The target is a mitochondrial carrier protein from Triparma.

Target sequence: MDPSDQQRIAQESFASIFAGVAATLTGHPLDIAKVLQQTGRKSVSSAVLSNPFRGLGPPIFSSASTTLVTFSLFNNLYYSPLTNGFIAGLGTAIITTPLDLLKIRQQLNKASLTSLVSSGSISSISSKLFNGFSVNCLREGIFTSVYLGIYKEIRPTQPTLLQIILASSSTGAVAWVASYPFDVIKTLQQSEGITITSAFNRVYSQHDTWKGFFRGCGVGTVRAILVTGSRLAVYEYIMANVQ

Starting minibinder: DDDDDDGKDVAKKLLKLYKKAVKDNNLNPRQVAFEILIEMNLAFDEGGSFKVFLDLLKAYIKA

Co-folded model of the target and the binder:
């Protein structure tokens, strides 16, 4: 490997890992608050106040590895920034599709890893793990194209920290809204095991308009602002200050 | 007290791995990044906290 490429790839990879950790740390209190709201446990709230970042290992590993893959793909393609973002999103979807499925179904107590594996063939296991893959490709492709692609186009040559946060948070919020209908459909497919058409019809019939695909989007936008802003802020800071 | 020392020791180890990945053309930088992720994840699993992350970041900035 060329020595200049060795240094650049190492810096990008390191910055990506730390960016993913930062994203998890900023989003995790909101995730804990959501769990407390859903369970209503008084003793759990006392424990969370003493250590609000408990149980961070698995989320950190997932977020940091995903960020490494996404940013590695984005930074090593030579098309337009929007195209690079979309392709990076497609690659990211390969990783996030099975992870999101397992997370969603475990939350619903519908499947264990054992029951999934016991279904038999490698082909059958693969098709179950990749339920919703096509829609997740659109979700991740659109999100990453807007988040990273537009960010790269609006980024100043030597941005201040504030410029990085504002640009990344704004593109992150827009990316969240733009990808949200696909997130809704994918989540229904993975939670219920239904087709794209059935998921679409369920959302549309419940709300009688296309606006139903955006119900609840505002709640996630606040989280997206914090997560996407912190991710690129940490990434850019490390790339500028660590050799 | 021990938390501060543990965080600094992990940060020194991770910085050493990073510097090795930058200079050694025979190493795969993405594989070394994965090793760094494993070490960070272990630090958080051992009762690690936001403080551990801040200590790691501070050590890297000072280097």
């Amino acid at each position: 490997m060329d020595p200049s490429d060795q240094q650049r790839i190492a810096q990008e990879s390191f910055a990506s890992i730390f960016a993913g950790v930062a994203a998890t740390l900023t989003g995790h209190p909101l995730d804990i608050a959501k769990v407390l709201q859903q369970t209503g446990r008084k003793s759990v709230s006392s424990a969370v106040l003493s250590n609000p970042f408990r149980g961070l290992g698995p989320p950190i590993f997932s977020s940091a590895s995903t960020t490494l893959v996404t940013f590695s793909l984005f930074n090593n393609l030579y098309y337009s920034p929007l195209t690079n973002g979309f392709i990076a999103g497609l690659g990211t979807a390969i990783i996030t599709t099975p992870l999101d499925l397992l997370k969603i179904r475990q939350q619903l107590n519908k499947a264990s890893l054992t029951s999934l594996v016991s279904s038999g063939s490698i082909s059958s296991i693969s098709s179950k793990l990749f339920n919703g893959f096509s829609v997740n490709c659109l979700r991740e492709g659109i999100f990453t194209s807007v988040y990273l692609g537009i960010y790269k186009e609006i980024r100043p040559t030597q941005p201040t920290l504030l410029q990085i946060i504002l640009a990344s948070s704004s593109t992150g919020a827009v990316a969240w809204v733009a990808s949200y209908p696909f997130d809704v459909i994918k989540t229904l497919q993975q939670s219920e095991g239904i087709t794209i058409t059935s998921a679409f019809n369920r959302v549309y019939s419940q709300h009688d308009t296309w606006k139903g695909f955006f119900r609840g989007c505002g709640v996630g936008t606040v989280r997206a602002i914090l997560v996407t802003g912190s991710r690129l802020a940490v990434y850019e800071y490390i790339m500028a200050n660590v050799q | 007290d021990d938390d501060d020392d543990d965080g600094k020791d992990v940060a020194k180890k991770l910085l050493k791995l990073y510097k090795k990945a930058v200079k050694d053309n025979n190493l795969n930088p993405r594989q070394v990044a994965f090793e760094i992720l494993i070490e960070m994840n272990l630090a958080f699993d051992e009762g690690g906290s936001f403080k551990v992350f801040l200590d790691l970041l501070k050590a890297y900035i000072k280097a």

Every structure here is generated by a model, and every effect on binding is predicted from those structures rather than measured.

How would you describe the impact of P29S and F53Y on binding?

Result: Negative, most likely, so the starting design remains the template. Binder P29 rests against target Q6, I9 and A10, while binder F53 lies among the greasy target residues F18, V21 and L25. Both changes add a hydroxyl where a nonpolar ring made contact. The variant cannot be placed reliably, and this step does not separate their effects.

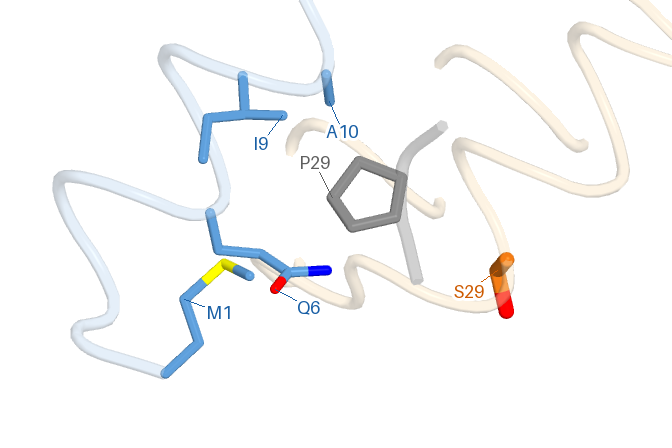
P29S overlaid on the earlier pose near target Q6, I9 and A10, with the old side chain gray, the new one orange and target residues blue. Dashes in these pictures mark polar contacts in a single prediction; the description keeps to bonds found in a majority of the models.

Are V22Q, A33N and F53R together likely to make the binder stickier toward the target?

Result: No, likely less sticky, and the template stays. Binder V22 touches target Q7, and the small A33 sits against target S13. Their replacements are larger and polar, while R53 brings a charge to the hydrophobic patch around target F18. Any of these could explain why the model finds no dependable fit.

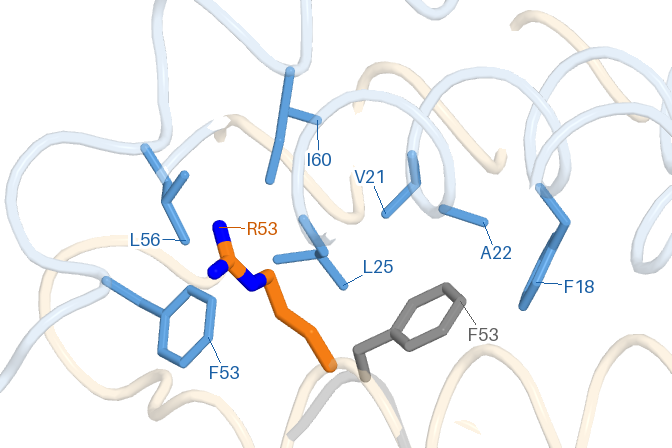
F53R overlaid on the earlier pose near target F18, V21 and L25.

What's the predicted effect of I38R, D45E and G48N on binding?

Result: Positive, and all three carry forward into a new template. Binder D45 only grazes target G57 and P58, whereas E45, one carbon longer, rests against G57 and hydrogen-bonds to its backbone. Position 38 still just brushes target F61, and position 48 makes no lasting contact. The added reach of E45 is a plausible cause, though it is not tested alone.

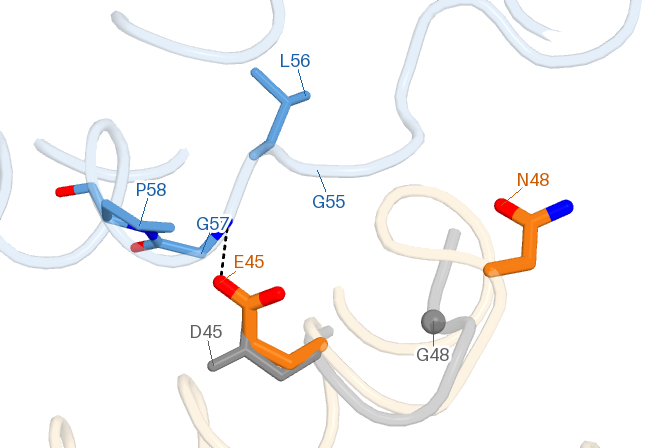
D45E and G48N beside target L56, G57 and P58.

Do R38H and F53Y make the modelled binder–target association less stable?

Result: No, stability is about the same, and the template is kept. H38 gives up a marginal touch on target F61. Binder Y53 holds on to target F18 and V21 but not L25, and binder Y18 loses its contact and hydrogen bond with target Q243. An aromatic ring with a hydroxyl seems tolerable at 53, which casts some suspicion on P29S in the opening step.

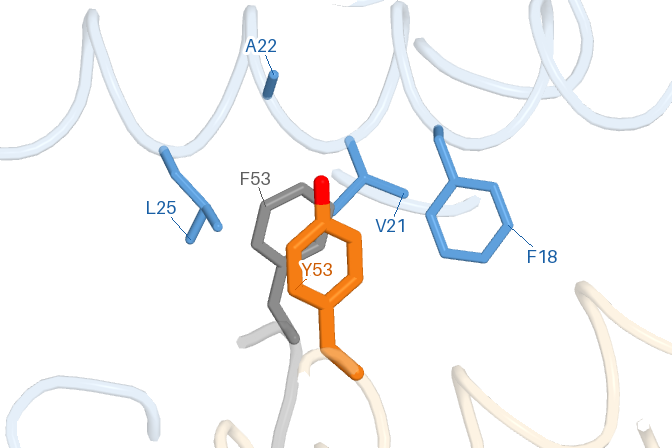
F53Y beside target F18, V21 and L25.

Is the pairing of R30K and E45H expected to be affinity-enhancing or affinity-reducing?

Result: Expected to be strongly reducing, so neither is kept. Binder R30 lies against target I9 and hydrogen-bonds to target S72. Lysine preserves the charge but lacks arginine's reach and its broad hydrogen-bonding tip. Histidine may also be unable to replace the link from E45 to target G57. With the variant's position uncertain, both explanations are inferences.

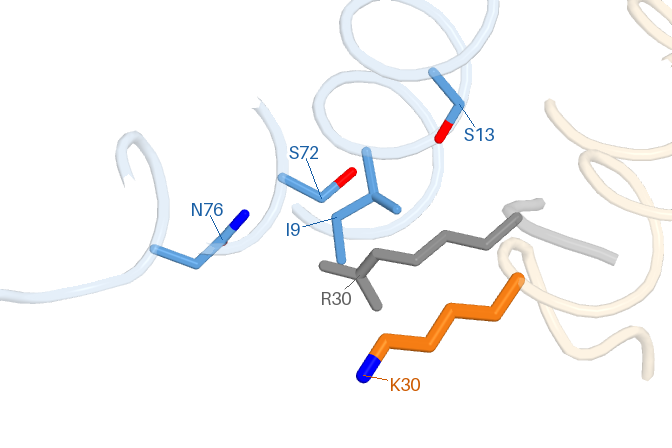
R30K near target I9, S13 and S72.

How would you describe the impact of N25R and P29N on binding?

Result: Strongly negative, most likely, and both are dropped. In the template, binder loop residue N25 hydrogen-bonds to the backbone of target M1 and touches target P3. Arginine is much longer, and N29 removes the rigid proline ring that meets target Q6, I9 and A10. No clear binding arrangement emerges, perhaps because this corner depends on a precise local shape.

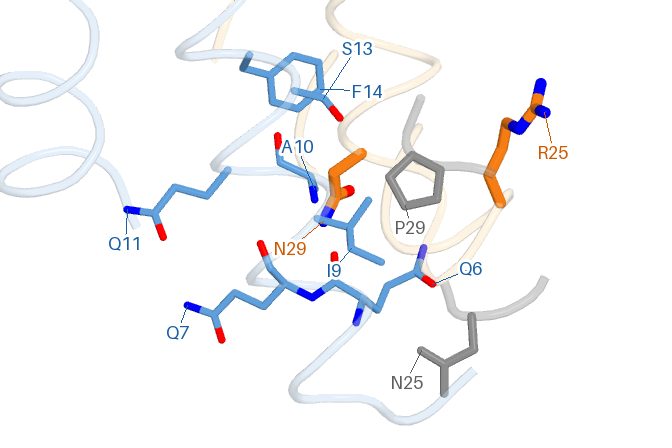
P29N and N25R overlaid on the earlier pose near target Q6, I9 and A10.

Are N25V and R30S likely to make the binder stickier?

Result: No, likely far less sticky, so the template stands. The valine side chain cannot hydrogen-bond to target M1 as N25 does, and serine is probably too short to span target I9 and S72 like R30. The model cannot settle on a placement, and either loss could be responsible.

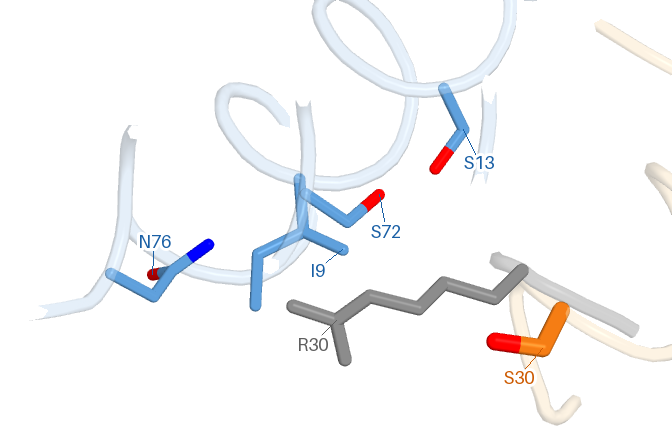
R30S near target I9, S13 and S72.

What's the predicted effect of R30N, L56F and I61L on binding?

Result: Strongly negative, and none carries forward. Asparagine shortens the side chain that reaches target S72. The other changes stay hydrophobic but alter shape, at binder L56 against target F18 and at binder I61 against target Y237. The variant has no trustworthy docked structure to show which matters most.

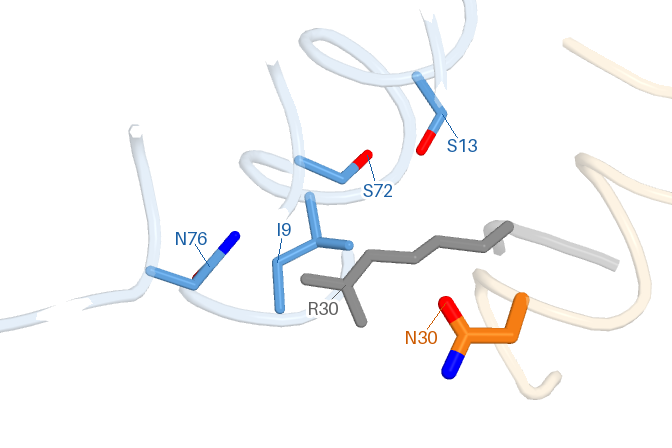
R30N near target I9, S72 and N76.

Do M40P, E45D and Y60F make the association less stable?

Result: Yes, it is predicted to become much less stable, and the template is unchanged. Binder M40 and Y60 both touch target F18. Proline inside the binder's second helix removes a backbone hydrogen-bond donor and could kink it, making it a natural suspect. However, D45 also undoes the extension toward target G57, and F60 loses a hydroxyl. The new contacts are too uncertain to read.

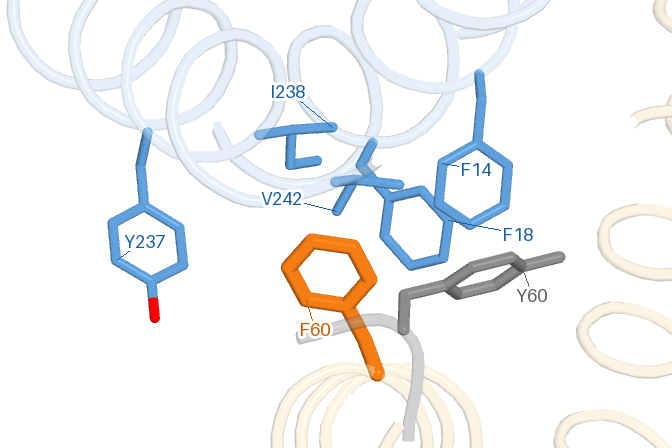
Y60F near target F14, F18 and V242.

Is L57E expected to be affinity-enhancing or affinity-reducing?

Result: Expected to be reducing, so leucine stays. Binder L57 nestles against target F18 and I238, neither of which offers a partner for a negative charge. The variant finds no convincing fit, probably because burying glutamate there means stripping away its water with nothing in return.

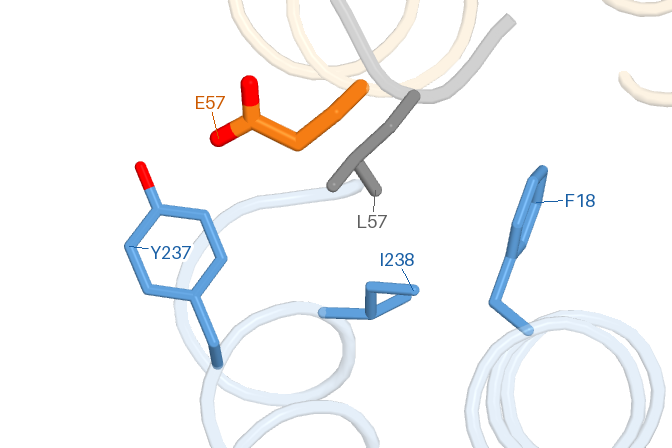
L57E near target F18, Y237 and I238.

How would you describe the impact of F53M combined with L57E?

Result: Strongly negative for binding, most likely, and both are set aside. Beyond the charge at 57, flexible methionine replaces the flat ring lying on target F18, V21 and L25. The binder again lacks a well-defined position. The drop is larger than with L57E alone, suggesting that the aromatic ring at binder 53 matters, at least in this combination.

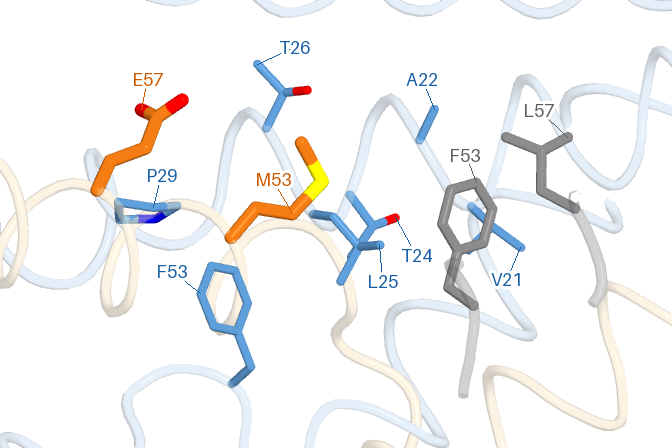
F53M and L57E overlaid on the earlier pose near target V21, A22 and L25.

Are R30I and I36L likely to make the binder stickier?

Result: No, likely less sticky, and the template holds. Isoleucine at 30 could suit target I9, but its side chain cannot hydrogen-bond to target S72. I36L shifts a branch point next to target F14. The modelled fit is unreliable. Every replacement of R30 so far has fared worse, although always alongside other changes.

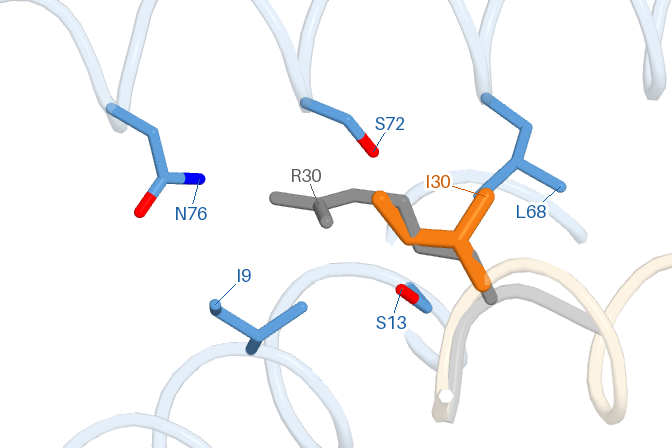
R30I near target I9, L68 and S72.

What's the predicted effect of L56R on binding?

Result: Strongly negative, so it is not adopted. Binder L56 leans on target F18. Arginine can sometimes stack on an aromatic ring, but here the model loses any firm placement. A long, charged side chain probably suits this oily surface poorly, much as glutamate did next door.

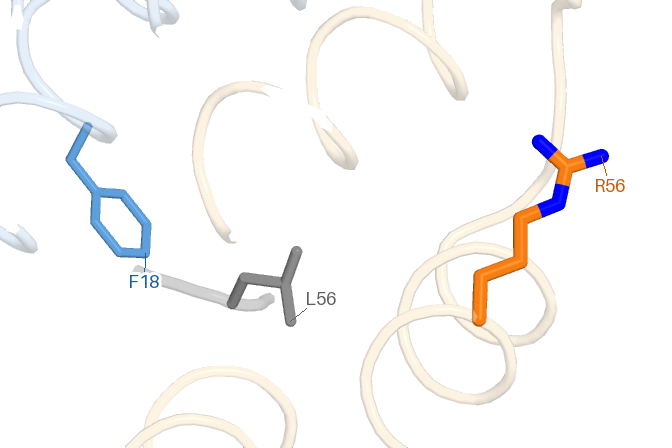
L56R overlaid on the earlier pose near target F18.

Does I61V make the association less stable?

Result: No, it is predicted to become more stable, and this variant becomes the template. Valine is one carbon smaller and still touches target Y237, while binder S49 gains a contact with target F53. The trim may let the binder's third helix sit more comfortably, though the contacts do not establish that.

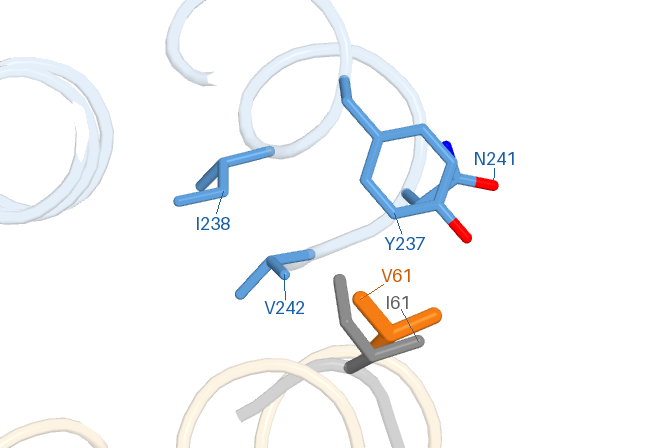
I61V beside target Y237, I238 and N241.

Is V22L expected to be affinity-enhancing or affinity-reducing?

Result: Expected to be strongly reducing, so valine stays. Leucine keeps the contact with target Q7 and adds target A10. Binder P29 also gains target M1, and binder Y60 gains target V242. Farther away, binder S49 loses both its contact with target F53 and its hydrogen bond to that residue's backbone. Extra bulk at one end may shift the binder enough to loosen the other.

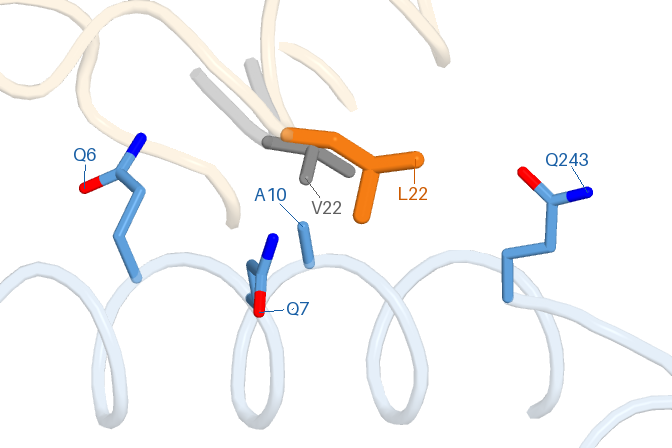
V22L beside target Q6, Q7 and A10.

How would you describe the impact of F50T and Y60I on binding?

Result: Strongly positive, most likely, and both enter the template. Binder F50 rests on target F53, whereas T50 only skims that residue and target L25. I60 keeps the tyrosine's contacts with target F14 and F18. Binder N25 gains target Q6 and A33 gains target I17, while E45 stops pressing against target G57 and binder L56 leaves target F18. Removing the bulky rings may let the helices reseat, but neither change can be credited alone.

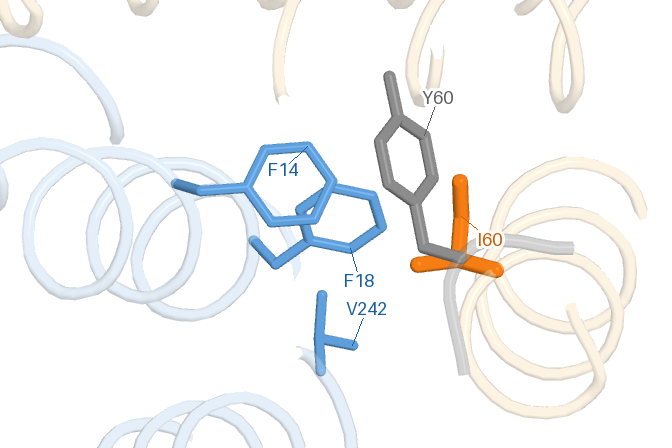
Y60I beside target F14, F18 and V242.

Is N41S likely to make the binder stickier?

Result: No, likely less sticky, and asparagine is retained. Serine preserves the hydrogen bond to the backbone of target G57 but leans on target F61 instead of G57. Binder L37, M40 and S49 pick up contacts, while N25, A33 and F34 lose theirs with target Q6, I17 and S65, respectively. The shorter side chain may draw the helix into a less favorable position.

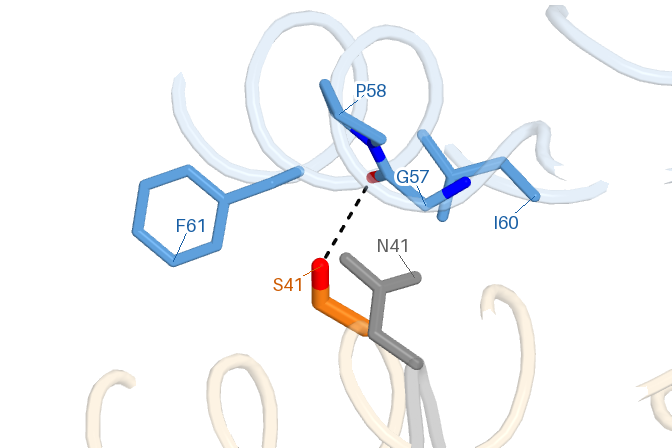
N41S beside target G57, I60 and F61.

The best design overall carries I38R, D45E, G48N, F50T, Y60I and I61V. It is predicted to bind far better than the start, with a confidently modelled interface.

Final sequence: DDDDDDGKDVAKKLLKLYKKAVKDNNLNPRQVAFEILREMNLAFEEGNSTKVFLDLLKAIVKA

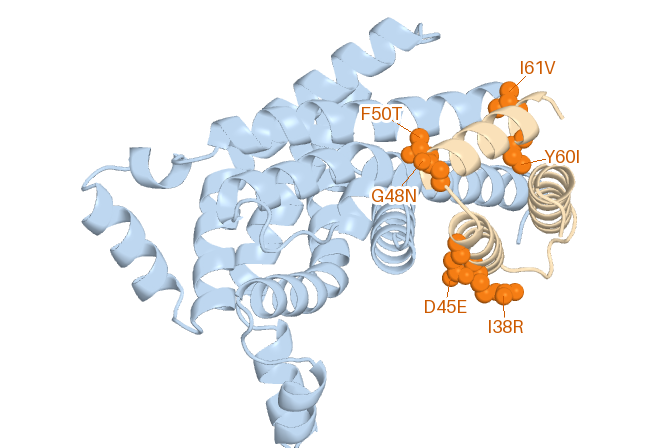
The final complex, with the target pale blue, the binder pale orange and side chains that differ from the start as orange spheres.

What does this target want from a binder?

The predictions favor hydrophobic cover for target F14, I17, F18, V21 and L25. Binder I36, L37, M40, F44 and L57 supply it, along with an aromatic ring at 53 and Y18, which also hydrogen-bonds to the backbone of target Q243. Smaller branched side chains are favored along the third helix: valine at 61, and threonine at 50 together with isoleucine at 60.

Around that core, the models favor compact V22 and P29 against the target's first helix, with N25 nearby and binder backbone hydrogen bonds to target Q6. They also favor R30 reaching target S72, N41 and S49 bonding to the backbone of target G57 and F53, and possibly glutamate at 45. The evidence for positions 25, 29, 30 and 45 comes only from combined changes.

The predictions argue against glutamate at binder 57, arginine at 56, leucine at 22, serine at 41 and probably proline at 40.